# A helical minibinder against a Pseudomonas endolysin

Target, an endolysin from the Pseudomonas putida group: MARIPSESAKGANVLRFLDLIAFSEGTSTIKASDDGYNVLYGGGLFQGYADHPRRKLTFPINGKPVTSTAAGRYQLLERYWDAYRVSLRLAGGFTPENQDRIAMQQIRERSALGDIKSGRIEQAIAKCSNIWASLPGNNYGQNPHKLEKLLAQWQKLGGALS

Starting design, an 84-residue minibinder: DEDEDEDEEEKELRETLAEQEILYDRFKRKLKRVVEERGVKADYSLLFVPANLSDRSRLYAVLRNMMRLERFLFKNGVDPDAED

Predicted complex (target, then binder):
């Protein structure tokens, strides 16, 4: 469950959407993890939140090596941690709360907060698909199973569909 | 001293923006090359940030455009981090 205070999250649906992203990215589903917040690229774990782990890791995806610095519950790249920490004036390290704040800002930048608050989750998913690759895009119906799975998970999280 | 702390925050902001603008310029050059070489369609609004923004607002706009450029380059088989 997302850890940013409810008042700062601007409502329960925003917290639920962060949980949905974590489910979609496959981080919060790692039982040994700290609810996904300490997950490295490829599913390993890092220790401590003083900074982004800054580990460049390579794993085969469909038989091809793919390298990334993605880390945390929402798989944020090192370069974007460095920039968002400054742009949002974040105090402290790569803490769970700061990971949540950055993800919320990225959602806000895609104009999806209103959709989330109103329960228009399909629209929110489509708008955010250029941030999180695990989210199905709006250009193609190529992944109807993926969208159906995410909508089912949204309801399991206590979200209503509008 | 509060004035010194604010100066340090503004200095860090300007340094961060300068670093991100170098990366942004690199990504923009790669987009132009991909479009010319492959004839693909691109969202050219990604090449521009509004004028007269504060440094903080400009950093937000640069980051937003950079992430979309990175996604486009990756979809077209271009490593945005590769040296030119």
């Amino acid at each position: 469950m997302a850890r940013i205070p409810s008042e700062s999250a601007k409502g329960a649906n925003v917290l639920r959407f962060l949980d949905l992203i974590a489910f979609s990215e496959g981080t919060s589903t790692i039982k040994a993890s700290d609810d996904g917040y300490n997950v490295l690229y490829g599913g390993g774990l890092f220790q401590g939140y003083a900074d982004h782990p800054r580990r460049k890791l390579t794993f085969p995806i469909n038989g091809k090596p793919v390298t990334s610095t993605a880390a945390g519950r929402y798989q944020l790249l090192e370069r974007y941690w460095d920039a968002y920490r400054v742009s949002l004036r974040l105090a402290g390290g790569f803490t769970p709360e700061n990971q949540d704040r950055i993800a919320m800002q990225q959602i806000r930048e895609r104009s999806a907060l209103g959709d989330i608050k109103s329960g228009r989750i399909e629209q929110a998913i489509a708008k955010c698909s250029n941030i999180w690759a695990s989210l199905p895009g709006n250009n193609y119906g190529q992944n109807p199973h993926k969208l159906e799975k995410l909508l089912a998970q949204w309801q399991k999280l206590g979200g209503a569909l509008s | 001293d509060e004035d010194e702390d604010e100066d340090e925050e503004e200095k860090e902001l300007r340094e961060t923006l300068a670093e991100q603008e170098i990366l942004y310029d690199r990504f923009k050059r790669k987009l132009k090359r991909v479009v010319e070489e492959r004839g693909v369609k691109a969202d050219y609004s990604l090449l521009f940030v509004p004028a007269n923004l504060s440094d903080r607002s400009r950093l937000y706009a640069v980051l937003r455009n950079m992430m979309r450029l990175e996604r486009f380059l990756f979809k077209n088989g271009v490593d945005p981090d590769a040296e030119d």

The site centred on the target stretch from R79 to R89, where Y80, A83, Y84, V86 and L88 offered a largely nonpolar surface among arginines. Binder helix 2 ran along it and reached the target's Q105, R110 and S129 to A133, while helix 1 met A83, R85 and V86.

All structures and effects described here were computed from models of the binding interface, not measured. Each mutant was built from, and compared with, the best design so far, called the working design.

## The face of helix 2

M66I was expected to leave affinity about the same. Both methionine and isoleucine packed against the target's Y80, suggesting that either nonpolar shape suited this position. Binder E9 and E70 also gained packing, on the target's R89 and Y80 respectively, but the mutation was not kept.

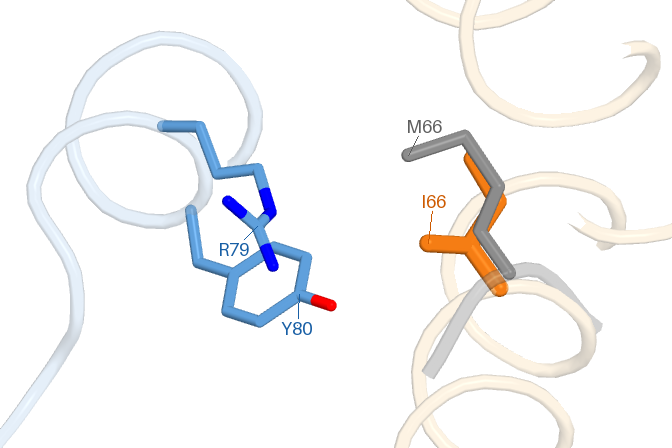
M66I near target R79 and Y80, with the old side chain in gray, the new one in orange and target residues in blue. In every panel, a dashed line is a polar contact in that particular model; only those that persist from model to model count as bonds in the text.

E70R was predicted to reduce affinity. The glutamate had formed a salt bridge with the target's R79 and a hydrogen bond with Y80. The mutant could not be placed reliably, so its contacts were unknown, but it probably suffered from putting a positive charge where R79 had paired with a negative one.

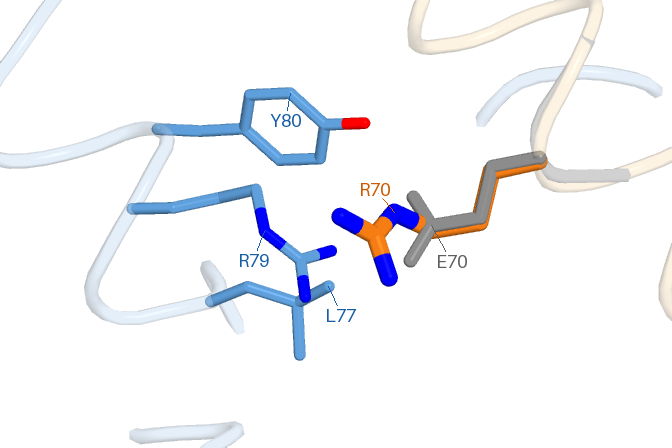
E70R laid onto the earlier design's pose, with target L77, R79 and Y80.

The double mutant L59K/L63I was also expected to reduce affinity. L59 had rested on the target's S87, and L63 against Y80, A83 and Y84. No dependable binding geometry emerged for the mutant. A charge at 59 or altered branching at 63 could have disturbed this packing, and the two effects could not be separated.

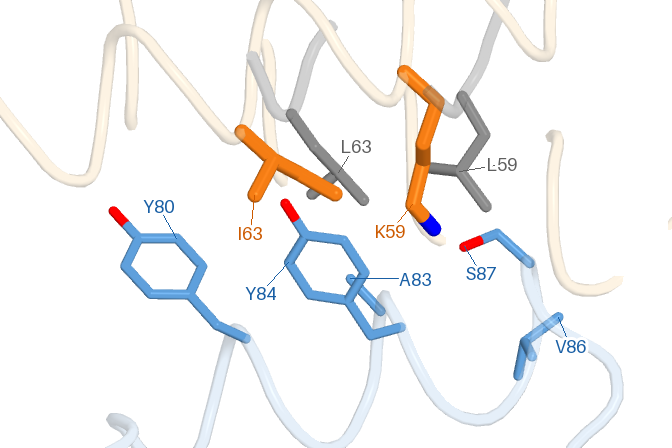
L59K and L63I with target Y80, A83, Y84, V86 and S87.

For R56W, the expected effect was reduced affinity. The arginine had hydrogen-bonded to the backbone of target V86 and S87 and packed on R89, despite their like charges. The mutant's placement was uncertain, but a rigid indole plausibly could not reach the backbone as the long, flexible arginine had.

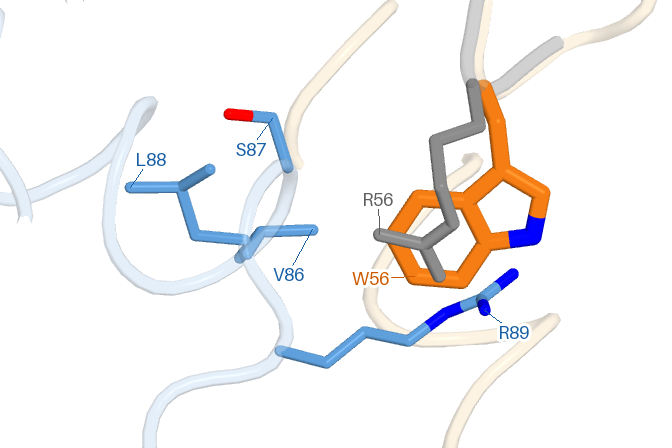
R56W with target V86, S87, L88 and R89.

## Around target Y80 and Y84, and the binder's N terminus

Y60L was expected to enhance affinity. The tyrosine had hydrogen-bonded to the backbone of target S87 and packed on S87, L88 and Q105. Leucine gave up that bond and lay against Y84 and S87, while binder T16 lost contact with target V86. The gain may have reflected nonpolar contact with Y84, or a hydroxyl whose hydrogen bond had not repaid the cost of shedding water. Y60L entered the working design.

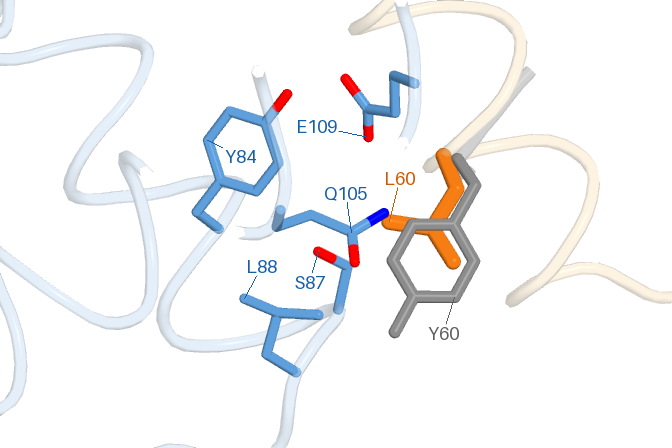
Y60L with target Y84, S87, L88, Q105 and E109.

With M67L, predicted affinity was essentially unchanged. Leucine preserved the methionine's packing on target Y80, Y84 and Q106 and added I131, and binder T16 regained V86. These extra contacts brought no evident advantage, and the working design retained M67.

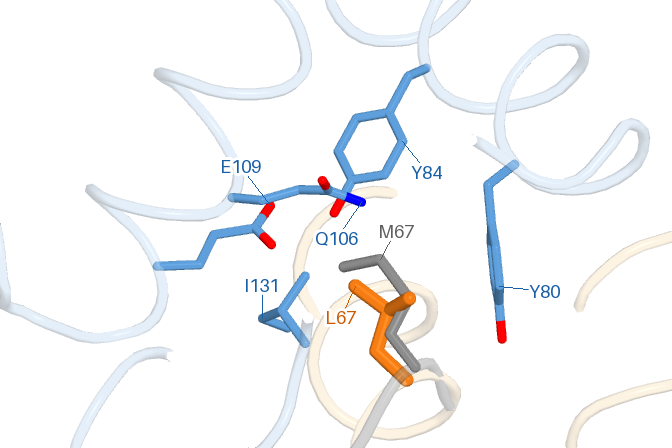
M67L with target Y80, Y84, Q106, E109 and I131.

E2I was likewise expected to have little effect on affinity and was set aside. Neither side chain at this position, near the binder's N terminus, made lasting contact with the target.

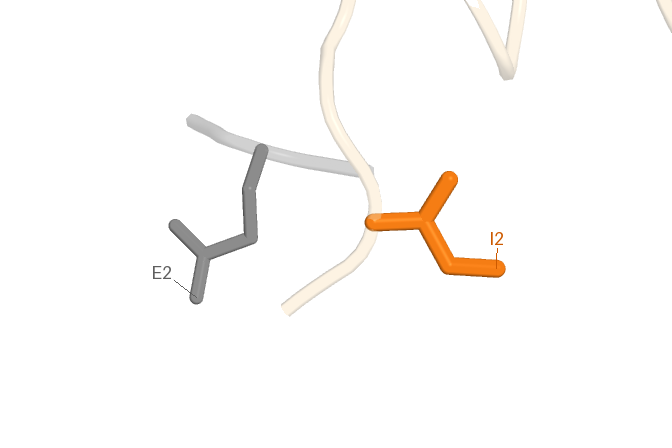
E2I, with no target residue close enough to be drawn.

Together, L60F and M67L were expected to enhance affinity. Where L60 had touched target Y84 and S87, phenylalanine packed on S87, L88 and Q105, recovering the original tyrosine's reach without its hydroxyl. L67 again added I131 to the methionine's contacts. Binder T16 regained target V86, while R56 lost its hydrogen bond to that residue's backbone. Because M67L alone had been neutral, the gain probably came from F60, although it may have depended on the pairing. Both mutations were carried forward.

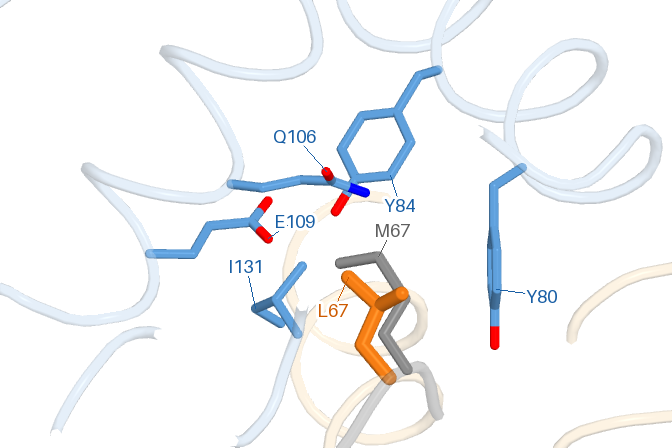
M67L in the L60F/M67L mutant, with target Y80, Y84, Q106, E109 and I131.

A large reduction in affinity was predicted for F60D/L67D. The replaced side chains had covered target S87, L88 and Q105, and Y80, Y84, Q106 and I131, respectively. The mutant had no well-defined position on the target. Short, charged aspartates would be expected to cover this surface poorly and be costly to bury, though neither mutation was tested alone.

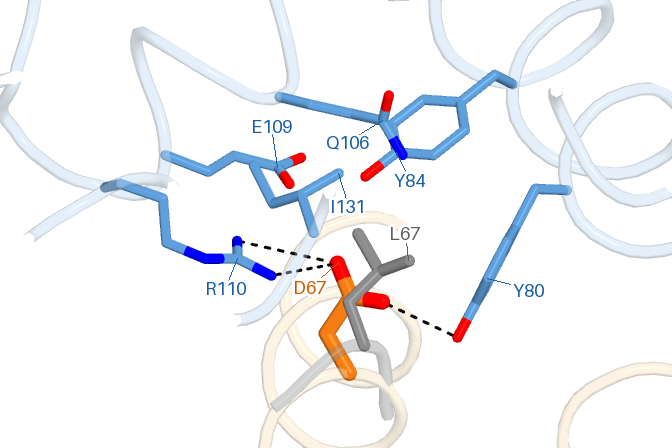
L67D in the F60D/L67D mutant, with target Y80, Y84, Q106, E109, R110 and I131.

E70L was expected to reduce affinity sharply, and it too could not be docked with confidence. Leucine might have replaced the glutamate's packing on target Y80, but not its hydrogen bond to Y80 or its salt bridge with R79. Taken with E70R, this suggested that the carboxylate itself mattered.

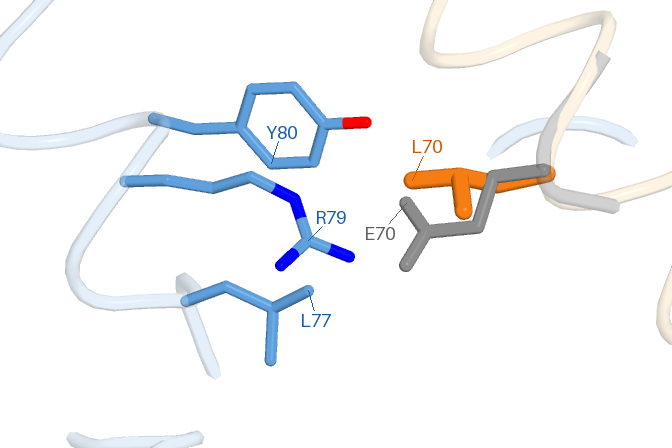
E70L laid onto the earlier design's pose, with target L77, R79 and Y80.

## Helix 1 and the arginines of helix 2

Q20Y was predicted to enhance affinity. Glutamine had packed only on target A83, whereas tyrosine also lay against R79 and hydrogen-bonded to its backbone. The ring probably helped by covering more surface while presenting its hydroxyl to a suitable partner. Elsewhere, binder E10 gained a salt bridge with target R89, F60 gained packing on Y84, and the M66 backbone hydrogen-bonded to Y80, while R56 stopped packing on R89. The working design took on Y20.

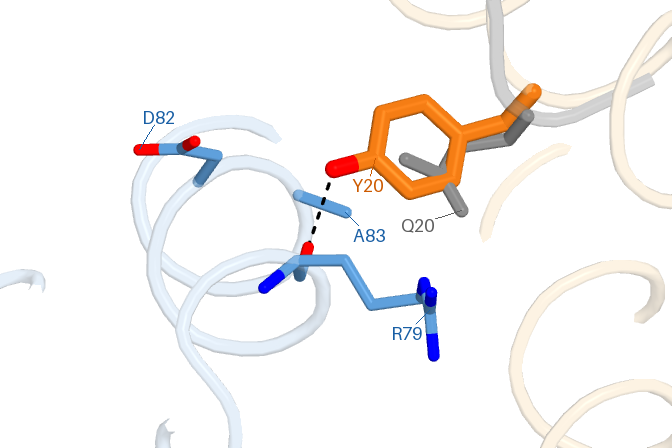
Q20Y with target R79, D82 and A83.

The pair R56Y/R71E was expected to reduce affinity greatly. R56 had hydrogen-bonded to the backbone of target S87, and R71 had packed on N130 and A133. The mutant's binding mode was unresolved. The result was consistent with R56W, another aromatic replacement, but the charge reversal at 71 could equally have been responsible.

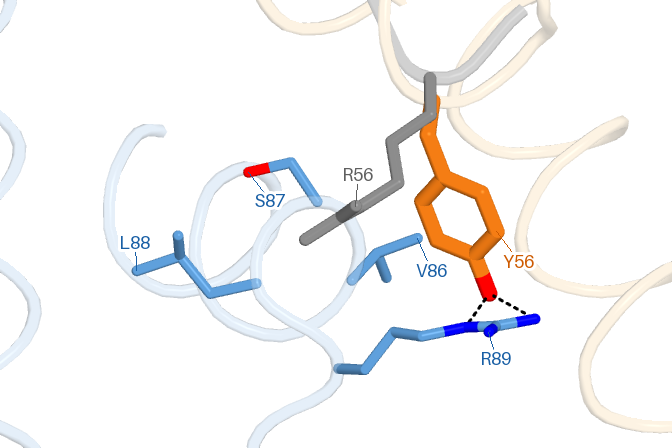
R56Y in the R56Y/R71E mutant, with target V86, S87, L88 and R89.

R64K made no appreciable difference to expected affinity and was not adopted. Arginine and lysine each packed against the target's E109, so the two long, basic side chains appeared interchangeable here.

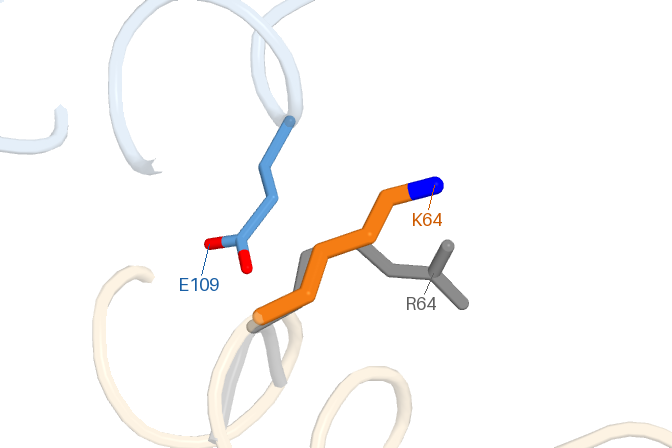
R64K with target E109.

Predicted affinity also held steady with K28A. Neither residue engaged the target consistently. Binder R56 regained packing on target R89 and F60 lost it on Y84, with no net benefit, so K28 stayed.

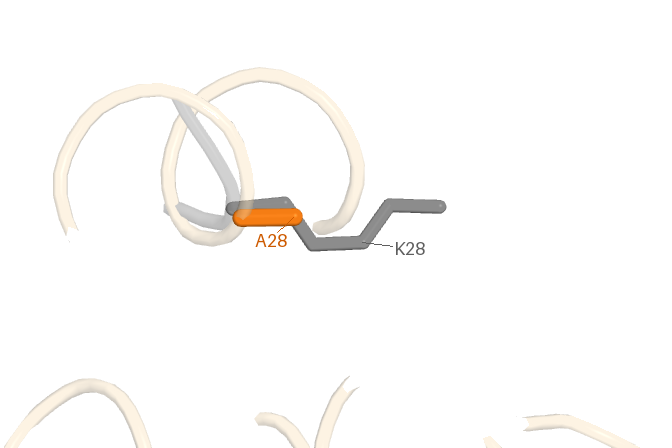
K28A, with no target residue close enough to be drawn.

L13I was expected to be neutral for affinity and was not retained. Isoleucine packed on target V86 as leucine had, suggesting tolerance for either aliphatic shape. Binder R56 again touched target R89, while E10 lost its salt bridge to that residue.

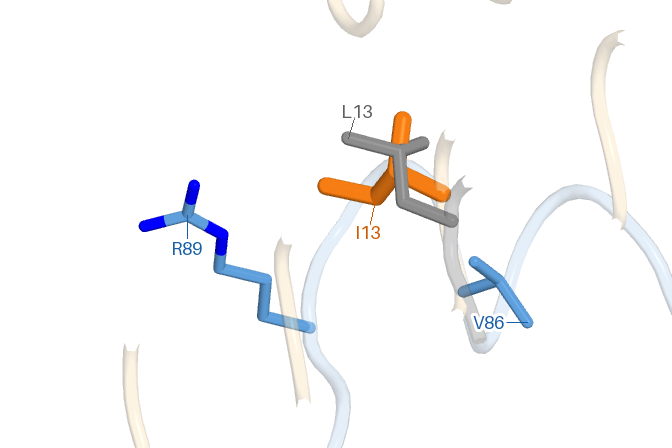
L13I with target V86 and R89.

## The final interface

The best design overall carried Q20Y, Y60F and M67L. Its interface was modelled with confidence, and it was expected to have much higher affinity than the starting design.

Final design: DEDEDEDEEEKELRETLAEYEILYDRFKRKLKRVVEERGVKADYSLLFVPANLSDRSRLFAVLRNMLRLERFLFKNGVDPDAED

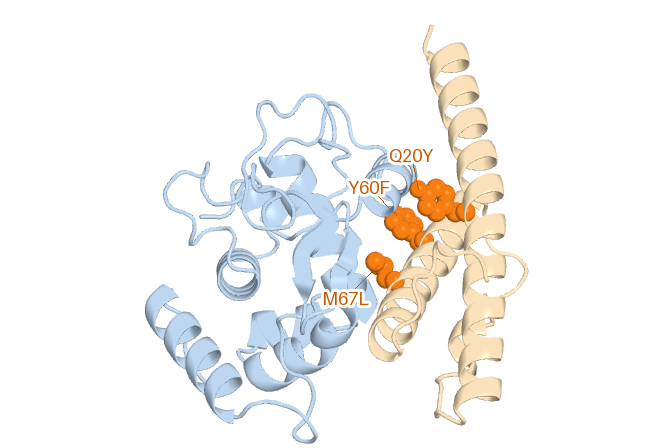
The final complex, with the target in pale blue, the binder in pale orange and side chains that differ from the start as orange spheres.

The predictions favored a nonpolar core on binder helix 2: phenylalanine at 60 against target Y84, S87, L88 and Q105, leucine or methionine at 67 against Y80, Y84 and Q106, and methionine or isoleucine at 66 on Y80. L59 and L63 were best left in place, on the evidence of a double mutant. On helix 1, they favored tyrosine at 20 against target R79 and A83, and accepted leucine or isoleucine at 13 on V86.

Around this core, the predictions favored glutamate at binder position 70 for target R79 and Y80, and arginine at 56 for the S87 backbone. Binder E10, E12 and D81 formed salt bridges with target R89, R85 and R79, respectively, but were never varied. Position 64 accepted arginine or lysine, and the mutations at 2 and 28, away from the interface, mattered little. The changes to avoid were loss of the acid at 70, aspartates together at 60 and 67, lysine at 59 with isoleucine at 63, tryptophan at 56, and tyrosine at 56 with glutamate at 71.